User: What chemical problem does this site pose for a nanobody? The target is a bacterial Activator of Hsp90 ATPase homologue 1/2-like C-terminal domain-containing protein.

Target sequence: MDPITVQTVVKAPLDHVWKCWTTPEDINSWAFASADWEARESVNDVVTGGTFNTVMAAKDGSAAFDFSGVYTVVEEGSLIEYDLDDQRHVVVKFTETPEGVIVTQTFDPESENARDMQQEGWQAILNNFKSYAERTVR

Starting nanobody: QVQLVESGGGLVQPGGSLRLSCAASGFTFSNYWMNWYRQVPGQGLEWVTSISDKGSTNYADSVKGRFTVSRDNPKSTVSLQMNSLKPEDTGVYYCMALYPPPSGYYHWGQGTQVTVSS

This is the structural model for those sequences.
């Protein structure tokens, strides 16, 4: 299946954007799509061959999922690639510009849900990341 | 094409039992976490129980020990055995299918009425 791309521009320095993307305490603050969900217990070994896990849980107690995978490429400040536990591949690029840092996520879709619905969910998390990173910049 | 159809509701005396069933179609049932919710008159929608794609179960405190959730992946069904029913269990019971984040999609059934009354 063709990958899906979502993107945002984060008006913050690259080192701050990278920190927010990779630091477990920061990940817990943004890695959810809506206020009905929370992220917790993130661990992140952000090196090639390292692993990560974030618990994504519904606040009402109805579900808790592990979002986890293995990094296949890590180039600090510019590129992260990883495989999710179900083998779907994700590429995250960080591009410094005068307007801010462009963060681009390209991911393999799953076959259960419509492409536009998957795009919407991944974009919502990325938008939450942008908001978090911009409000926490010094 | 996604459908969740609940059945098995009805009128029952306090202390009695009912078994609800939810038939699913139009998605890969085994990939979804299945939930039961209820709408109690005069209250909001309340989560009752869940069963993971791997069969792990969780229950709201109000039903723990009385209700048992199960799933049959080959038949694409989830069931709720409700024992020792109380008047406060009265409500419309909804089956809900949840796909994991980041997609996070929900599919809801139409509901089945459970009435616990003398």
């Amino acid at each position: 299946m063709d990958p899906i791309t979502v993107q945002t521009v984060v008006k913050a320095p690259l080192d701050h954007v990278w920190k927010c993307w990779t630091t477990p305490e920061d990940i817990n603050s943004w890695a959810f799509a809506s206020a009905d969900w929370e992220a917790r217990e993130s661990v992140n070994d952000v090196v090639t061959g390292g692993t990560f896990n974030t618990v994504m849980a519904a606040k009402d107690g109805s579900a808790a999922f592990d979002f986890s995978g293995v990094y296949t490429v890590v180039e600090e400040g510019s590129l992260i690639e990883y495989d999710l536990d179900d083998q779907r591949h994700v590429v995250v690029k960080f591009t410094e510009t005068p307007e801010g840092v462009i963060v681009t996520q390209t991911f393999d879709p799953e076959s259960e849900n419509a492409r536009d619905m998957q795009q919407e969910g991944w974009q919502a998390i990325l938008n939450n990341f942008k908001s978090y990173a911009e409000r926490t910049v010094r | 094409q996604v459908q969740l159809v609940e059945s098995g509701g009805g009128l029952v005396q306090p202390g009695g039992s009912l078994r609800l069933s939810c038939a699913a179609s139009g998605f890969t049932f085994s990939n979804y976490w299945m939930n039961w919710y209820r709408q109690v008159p005069g209250q909001g929608l309340e989560w009752v129980t869940s069963i993971s794609d791997k069969g792990s179960t969780n229950y709201a405190d109000s039903v723990k020990g009385r209700f048992t959730v199960s799933r049959d992946n080959p038949k694409s069904t989830v069931s709720l055995q409700m024992n020792s029913l109380k008047p406060e269990d009265t409500g419309v019971y909804y089956c809900m299918a949840l796909y994991p984040p980041p997609s996070g999609y929900y599919h809801w059934g139409q509901g089945t009425q459970v009435t616990v009354s003398s």

Reply: The site combines aromatic and other nonpolar side chains on strands and helices with polar, acidic loops. A binder has to cover the greasy surface while leaving nearby polar groups access to water or hydrogen-bond partners. All structures and binding effects here are computed, not measured. Numbering runs sequentially along each chain, with no antibody scheme.

User: Binder Tyr106, in CDR3, has no consistent contact with the target. Does Tyr106→Phe reduce affinity?

Reply: Yes, predicted affinity decreases. The candidate cannot be placed reliably on the target, and the contacts don't explain why removing this hydroxyl matters. The starting design remains the running best.

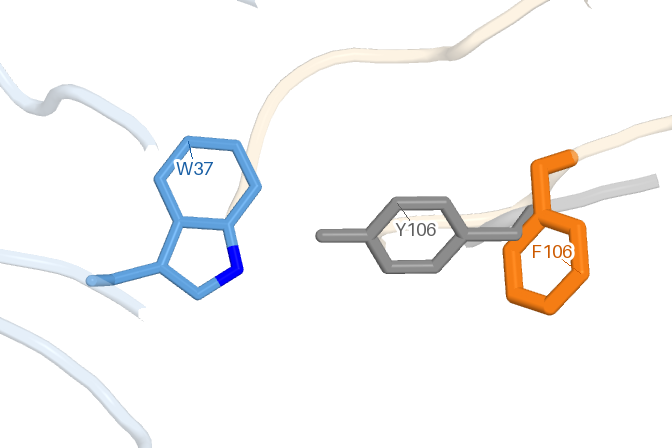
Tyr106→Phe with target Trp37, showing the old side chain in gray, the new in orange and the target in blue. Throughout, dashed lines are the polar contacts of just the one model drawn; the text goes by what most predictions agree on, which may be fewer bonds.

User: Binder Pro101 rests against target Trp37, Met56 and Phe65. True or false: Pro101→Trp changes binding very little.

Reply: True, as modelled. The tryptophan meets target Phe67 and Trp122 instead, and binder Leu98 loses target Phe65. One set of nonpolar contacts apparently replaces another for no net gain, so proline stays.

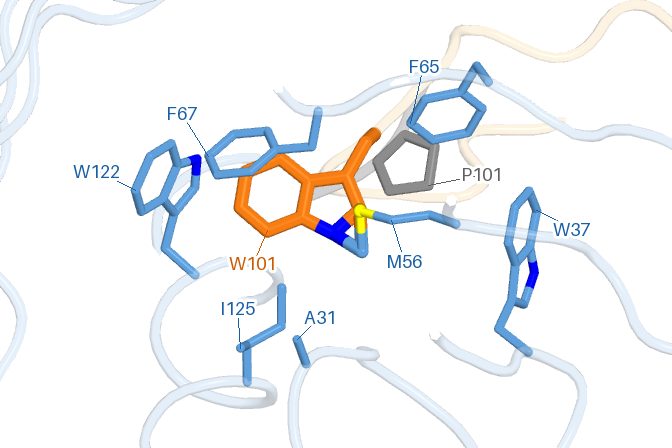
Pro101→Trp with target Trp37, Met56, Phe65, Phe67 and Trp122.

User: Binder Asn31, in CDR1, only grazes target Glu112. Rate Asn31→Ser as positive, negative or null for affinity.

Reply: Negative, the prediction suggests. Serine keeps no regular target contact, although binder Ser50 gains a hydrogen bond to the backbone of target Ser62. The shorter side chain may fall short of the glutamate. Asparagine stays.

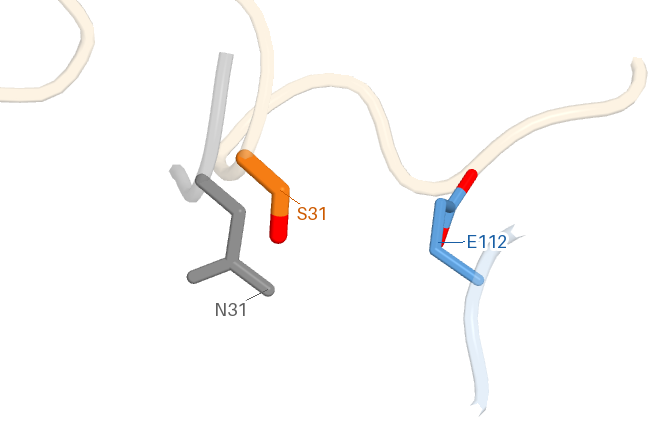
Asn31→Ser with target Glu112.

User: Binder Pro102 nestles against target Phe67, Trp122 and Ile125. Would Pro102→Tyr disrupt binding?

Reply: Yes, computed binding suffers, so the edit is dropped. No dependable bound arrangement emerges. Proline's compact, rigid ring may fit this hydrophobic patch in a way tyrosine cannot.

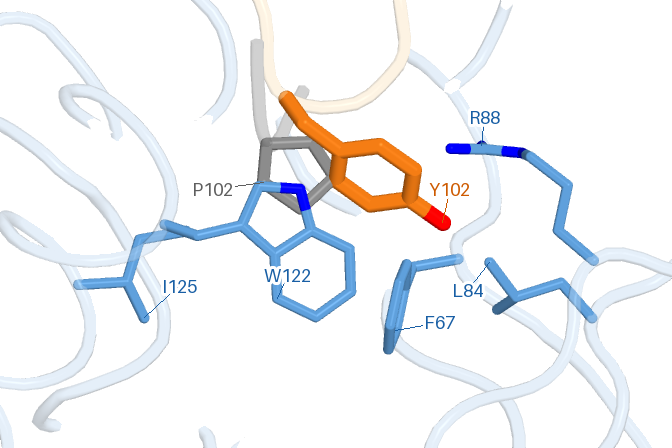
Pro102→Tyr with target Phe67, Trp122 and Ile125.

User: Binder Trp33 lies across target Ala63, Ala64 and Phe65. Does Trp33→Lys reduce affinity?

Reply: Yes, predicted affinity falls sharply, and tryptophan stays. The candidate's placement becomes uncertain. A flexible, charged chain is probably a poor substitute for a broad ring on this nonpolar strand.

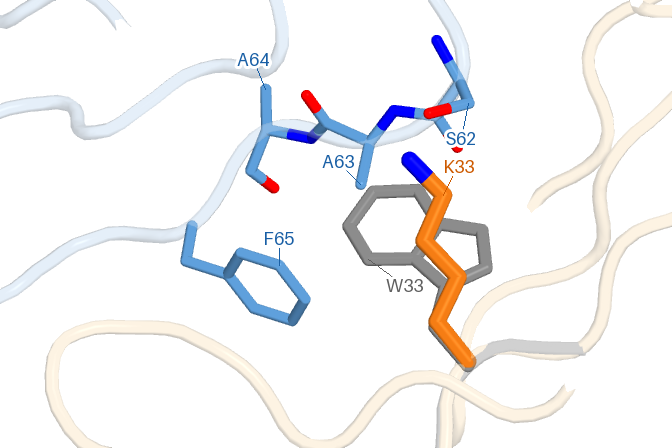
Trp33→Lys, laid onto the earlier design's pose, with target Ala63, Ala64 and Phe65.

User: Binder Ser50, in CDR2, touches target Ser62. True or false: Ser50→Tyr changes binding very little.

Reply: False; modelled binding deteriorates. Tyrosine still touches only target Ser62, so its bulk finds no new partner and may crowd that loop. Serine is retained.

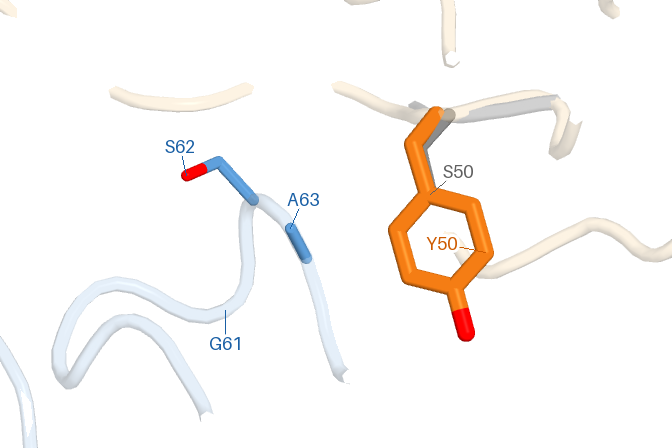
Ser50→Tyr with target Gly61, Ser62 and Ala63.

User: Binder Tyr99 leans on target Glu110 and Glu112. How does Tyr99→Arg rate for affinity?

Reply: Strongly negative in the prediction, so it is set aside. Despite the opposite charges, the candidate has no trustworthy docked position. The flat ring against the glutamate side chains may matter more than charge pairing.

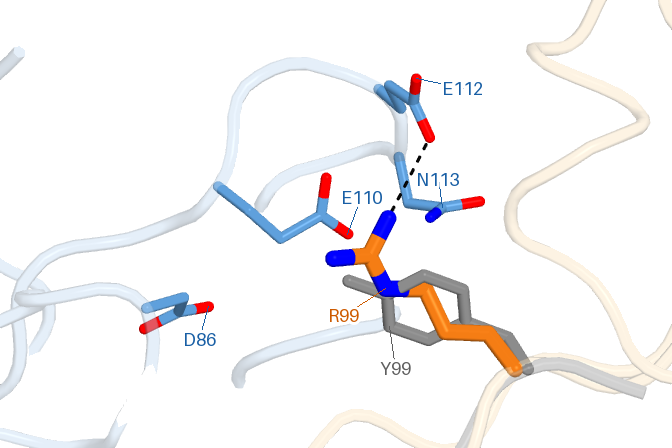
Tyr99→Arg with target Glu110, Glu112 and Asn113.

User: Binder Tyr105 contacts target Asn113 and Met117. Would Tyr105→Ala disrupt binding?

Reply: No, it enhances predicted binding, and this candidate becomes the running best. Alanine keeps the contact with target Met117 and gives up Asn113. A methyl group may sit more easily against this helix than a bulky ring.

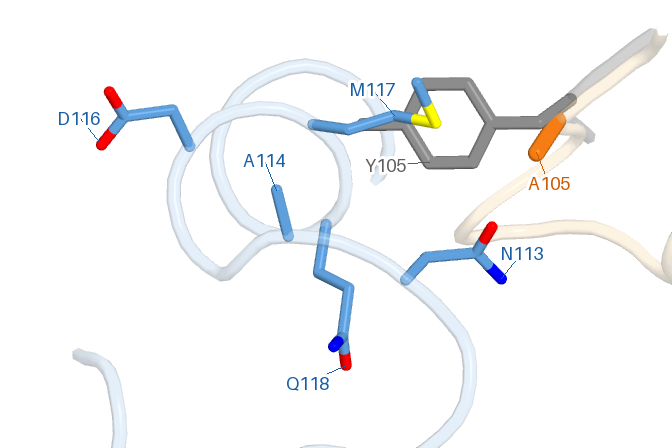
Tyr105→Ala with target Asn113 and Met117.

User: In that design, binder Asn35 touches target Ser62 and hydrogen-bonds to its backbone. Does Asn35→Ile reduce affinity?

Reply: No, computed affinity increases, and the edit joins the running best. Isoleucine still touches target Ser62, while binder Ser50 switches from packing there to bonding with the backbone. Binder Trp33 loses Ser62, and binder Pro101 loses target Trp37. Plausibly, nonpolar packing pays off here because a neighbour takes over the hydrogen bond.

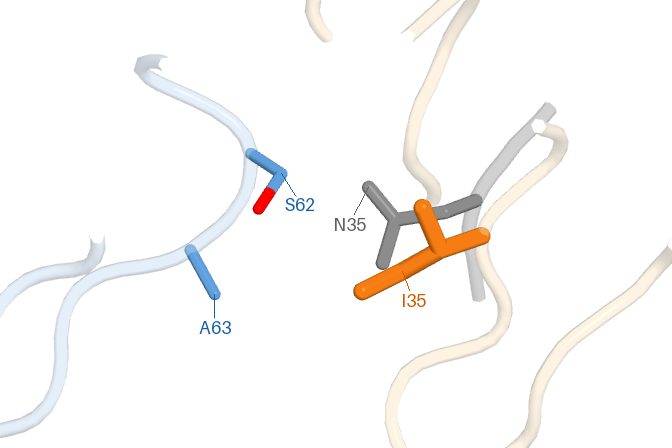
Asn35→Ile with target Ser62 and Ala63.

User: Binder Tyr99 still lies against target Glu110 and Glu112. True or false: Tyr99→Met changes binding very little.

Reply: False; predicted binding worsens, so tyrosine stays. Methionine reaches only Glu112, and binder Ser103 loses its hydrogen bond to Glu110, though binder Pro101 regains target Trp37. As with arginine, a flexible chain seems unable to replace the ring.

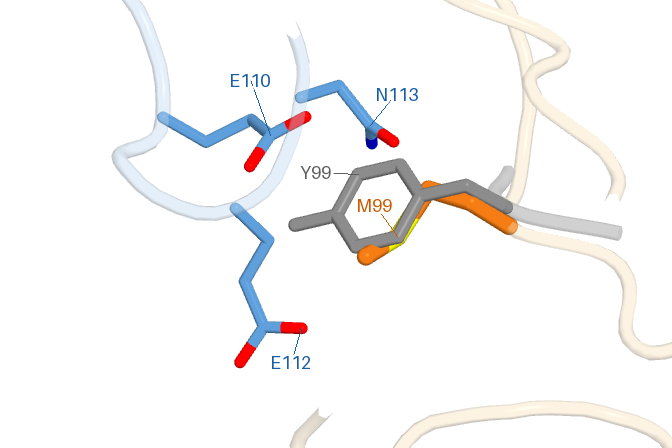
Tyr99→Met with target Glu110, Glu112 and Asn113.

User: Binder His107 just brushes target Asn113 and Met117. Is His107→Lys positive, negative or null for affinity?

Reply: Null, going by the model. Lysine only skims Asn113, and binder Pro101 picks up target Trp37. The position is probably too peripheral for this edit to matter, and it isn't carried forward.

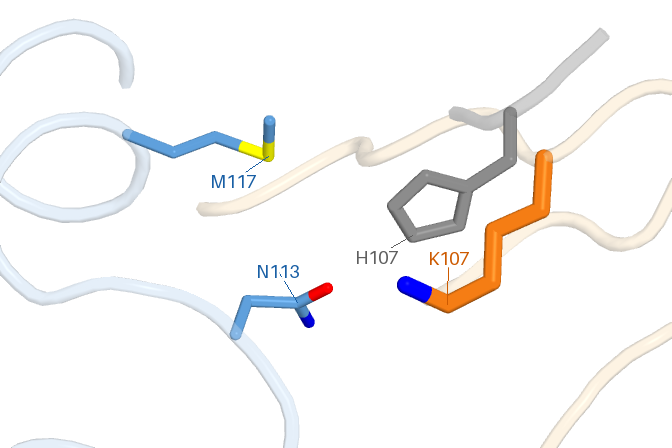
His107→Lys with target Asn113 and Met117.

User: Binder Tyr32 hydrogen-bonds to target Asn113 in the running best. Would Tyr32→Val disrupt binding?

Reply: Yes, modelled binding weakens, and the edit is dropped. Valine makes no lasting target contact. Nearby, binder Thr28 trades a backbone hydrogen bond to target Glu112 for packing, and binder Tyr99 shifts from target Glu110 to Asn113. Valine is likely too short for this loop, and its side chain cannot hydrogen-bond.

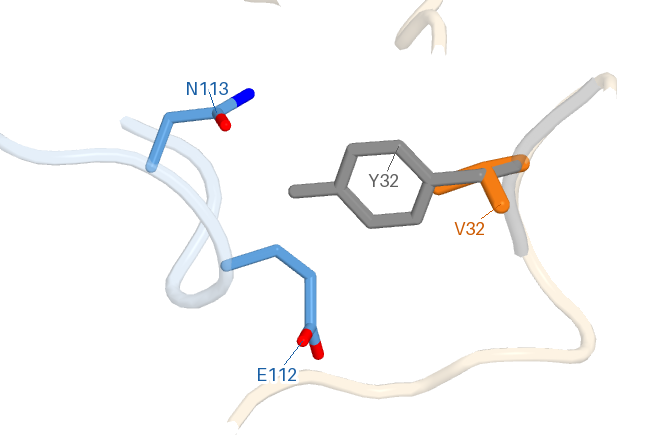
Tyr32→Val with target Glu112 and Asn113.

User: Binder Pro102 still sits against target Phe67, Trp122 and Ile125. Does Pro102→Thr reduce affinity?

Reply: Yes, affinity is expected to decrease, so proline stays. Threonine keeps Phe67 and Trp122 but misses Ile125. Binder Pro101 also loses target Met56 and Phe65, and binder Tyr32 loses its bond to target Asn113. Since both a large and a small replacement fare worse, proline may be holding CDR3 in shape.

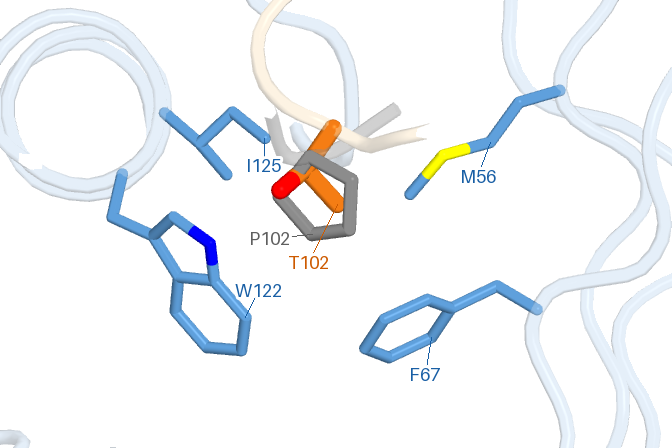
Pro102→Thr with target Met56, Phe67, Trp122 and Ile125.

User: Take binder Tyr32 again, with its hydrogen bond to target Asn113. True or false: Tyr32→Trp changes binding very little.

Reply: False; predicted binding improves, giving a new running best. Tryptophan hydrogen-bonds to target Glu112 and lies against both Glu112 and Asn113, while binder Ala105 loses a contact with Asn113. The indole seems to offer what valine lacks: reach, a broad face and a donor for the acidic loop.

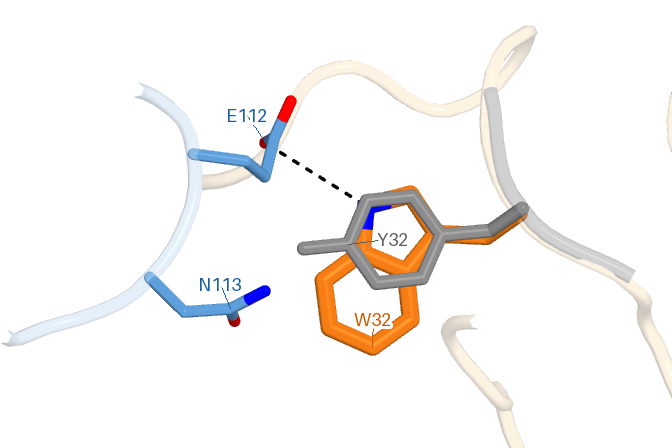
Tyr32→Trp with target Glu112 and Asn113.

User: Binder Tyr99 continues to rest on target Glu110 and Glu112. Rate Tyr99→Phe for affinity.

Reply: Most likely null, as computed, and the running best is unchanged. Phenylalanine contacts both glutamates too. Alongside arginine and methionine, this suggests the aromatic ring matters and the hydroxyl is dispensable.

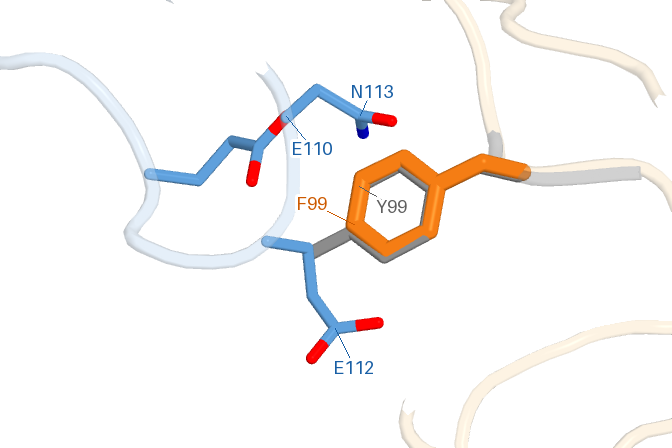
Tyr99→Phe with target Glu110, Glu112 and Asn113.

User: Which design is best overall?

Reply: The one carrying Tyr105→Ala, Asn35→Ile and Tyr32→Trp. It is predicted to bind far better than the start, with a confidently modelled interface.

Final nanobody: QVQLVESGGGLVQPGGSLRLSCAASGFTFSNWWMIWYRQVPGQGLEWVTSISDKGSTNYADSVKGRFTVSRDNPKSTVSLQMNSLKPEDTGVYYCMALYPPPSGAYHWGQGTQVTVSS

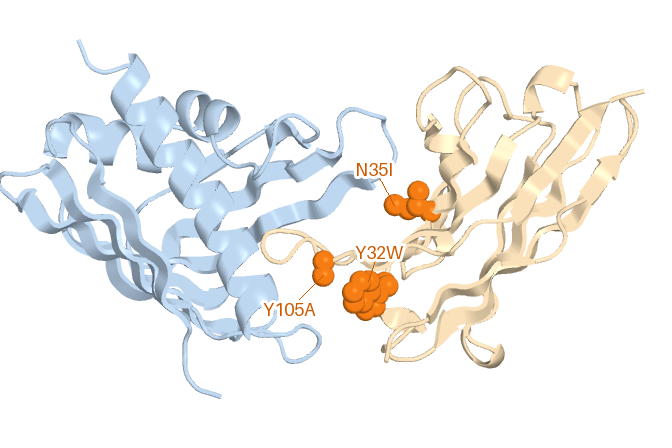
The final complex, with the target in pale blue, the binder in pale orange and side chains that differ from the start as orange spheres.

User: What does this target want from a binder?

Reply: On the hydrophobic surface, the predictions favor binder Trp33 over target Ala63 to Phe65, and binder Pro102 against target Phe67, Trp122 and Ile125. Binder Leu98, Pro100 and Pro101 add nonpolar cover, with tryptophan tolerated at 101.

At the target loop bearing Glu110, Glu112 and Asn113, they favor rings and neutral hydrogen-bond donors: tryptophan at binder position 32, tyrosine or phenylalanine at 99, and asparagine at 31. Binder Thr28 and Ser103 also form hydrogen bonds there, though neither is varied.

Around target Ser62, they favor isoleucine at binder position 35 and a small serine at 50, with framework Tyr37 and Trp47 in support. Against target Met117, they prefer alanine to tyrosine at binder position 105.

In the binder, they argue most strongly against lysine at 33 and arginine at 99. They also disfavor methionine at 99, shorter side chains at 31 and 32, a bulky ring at 50, replacing Pro102, and removing the hydroxyl of Tyr106.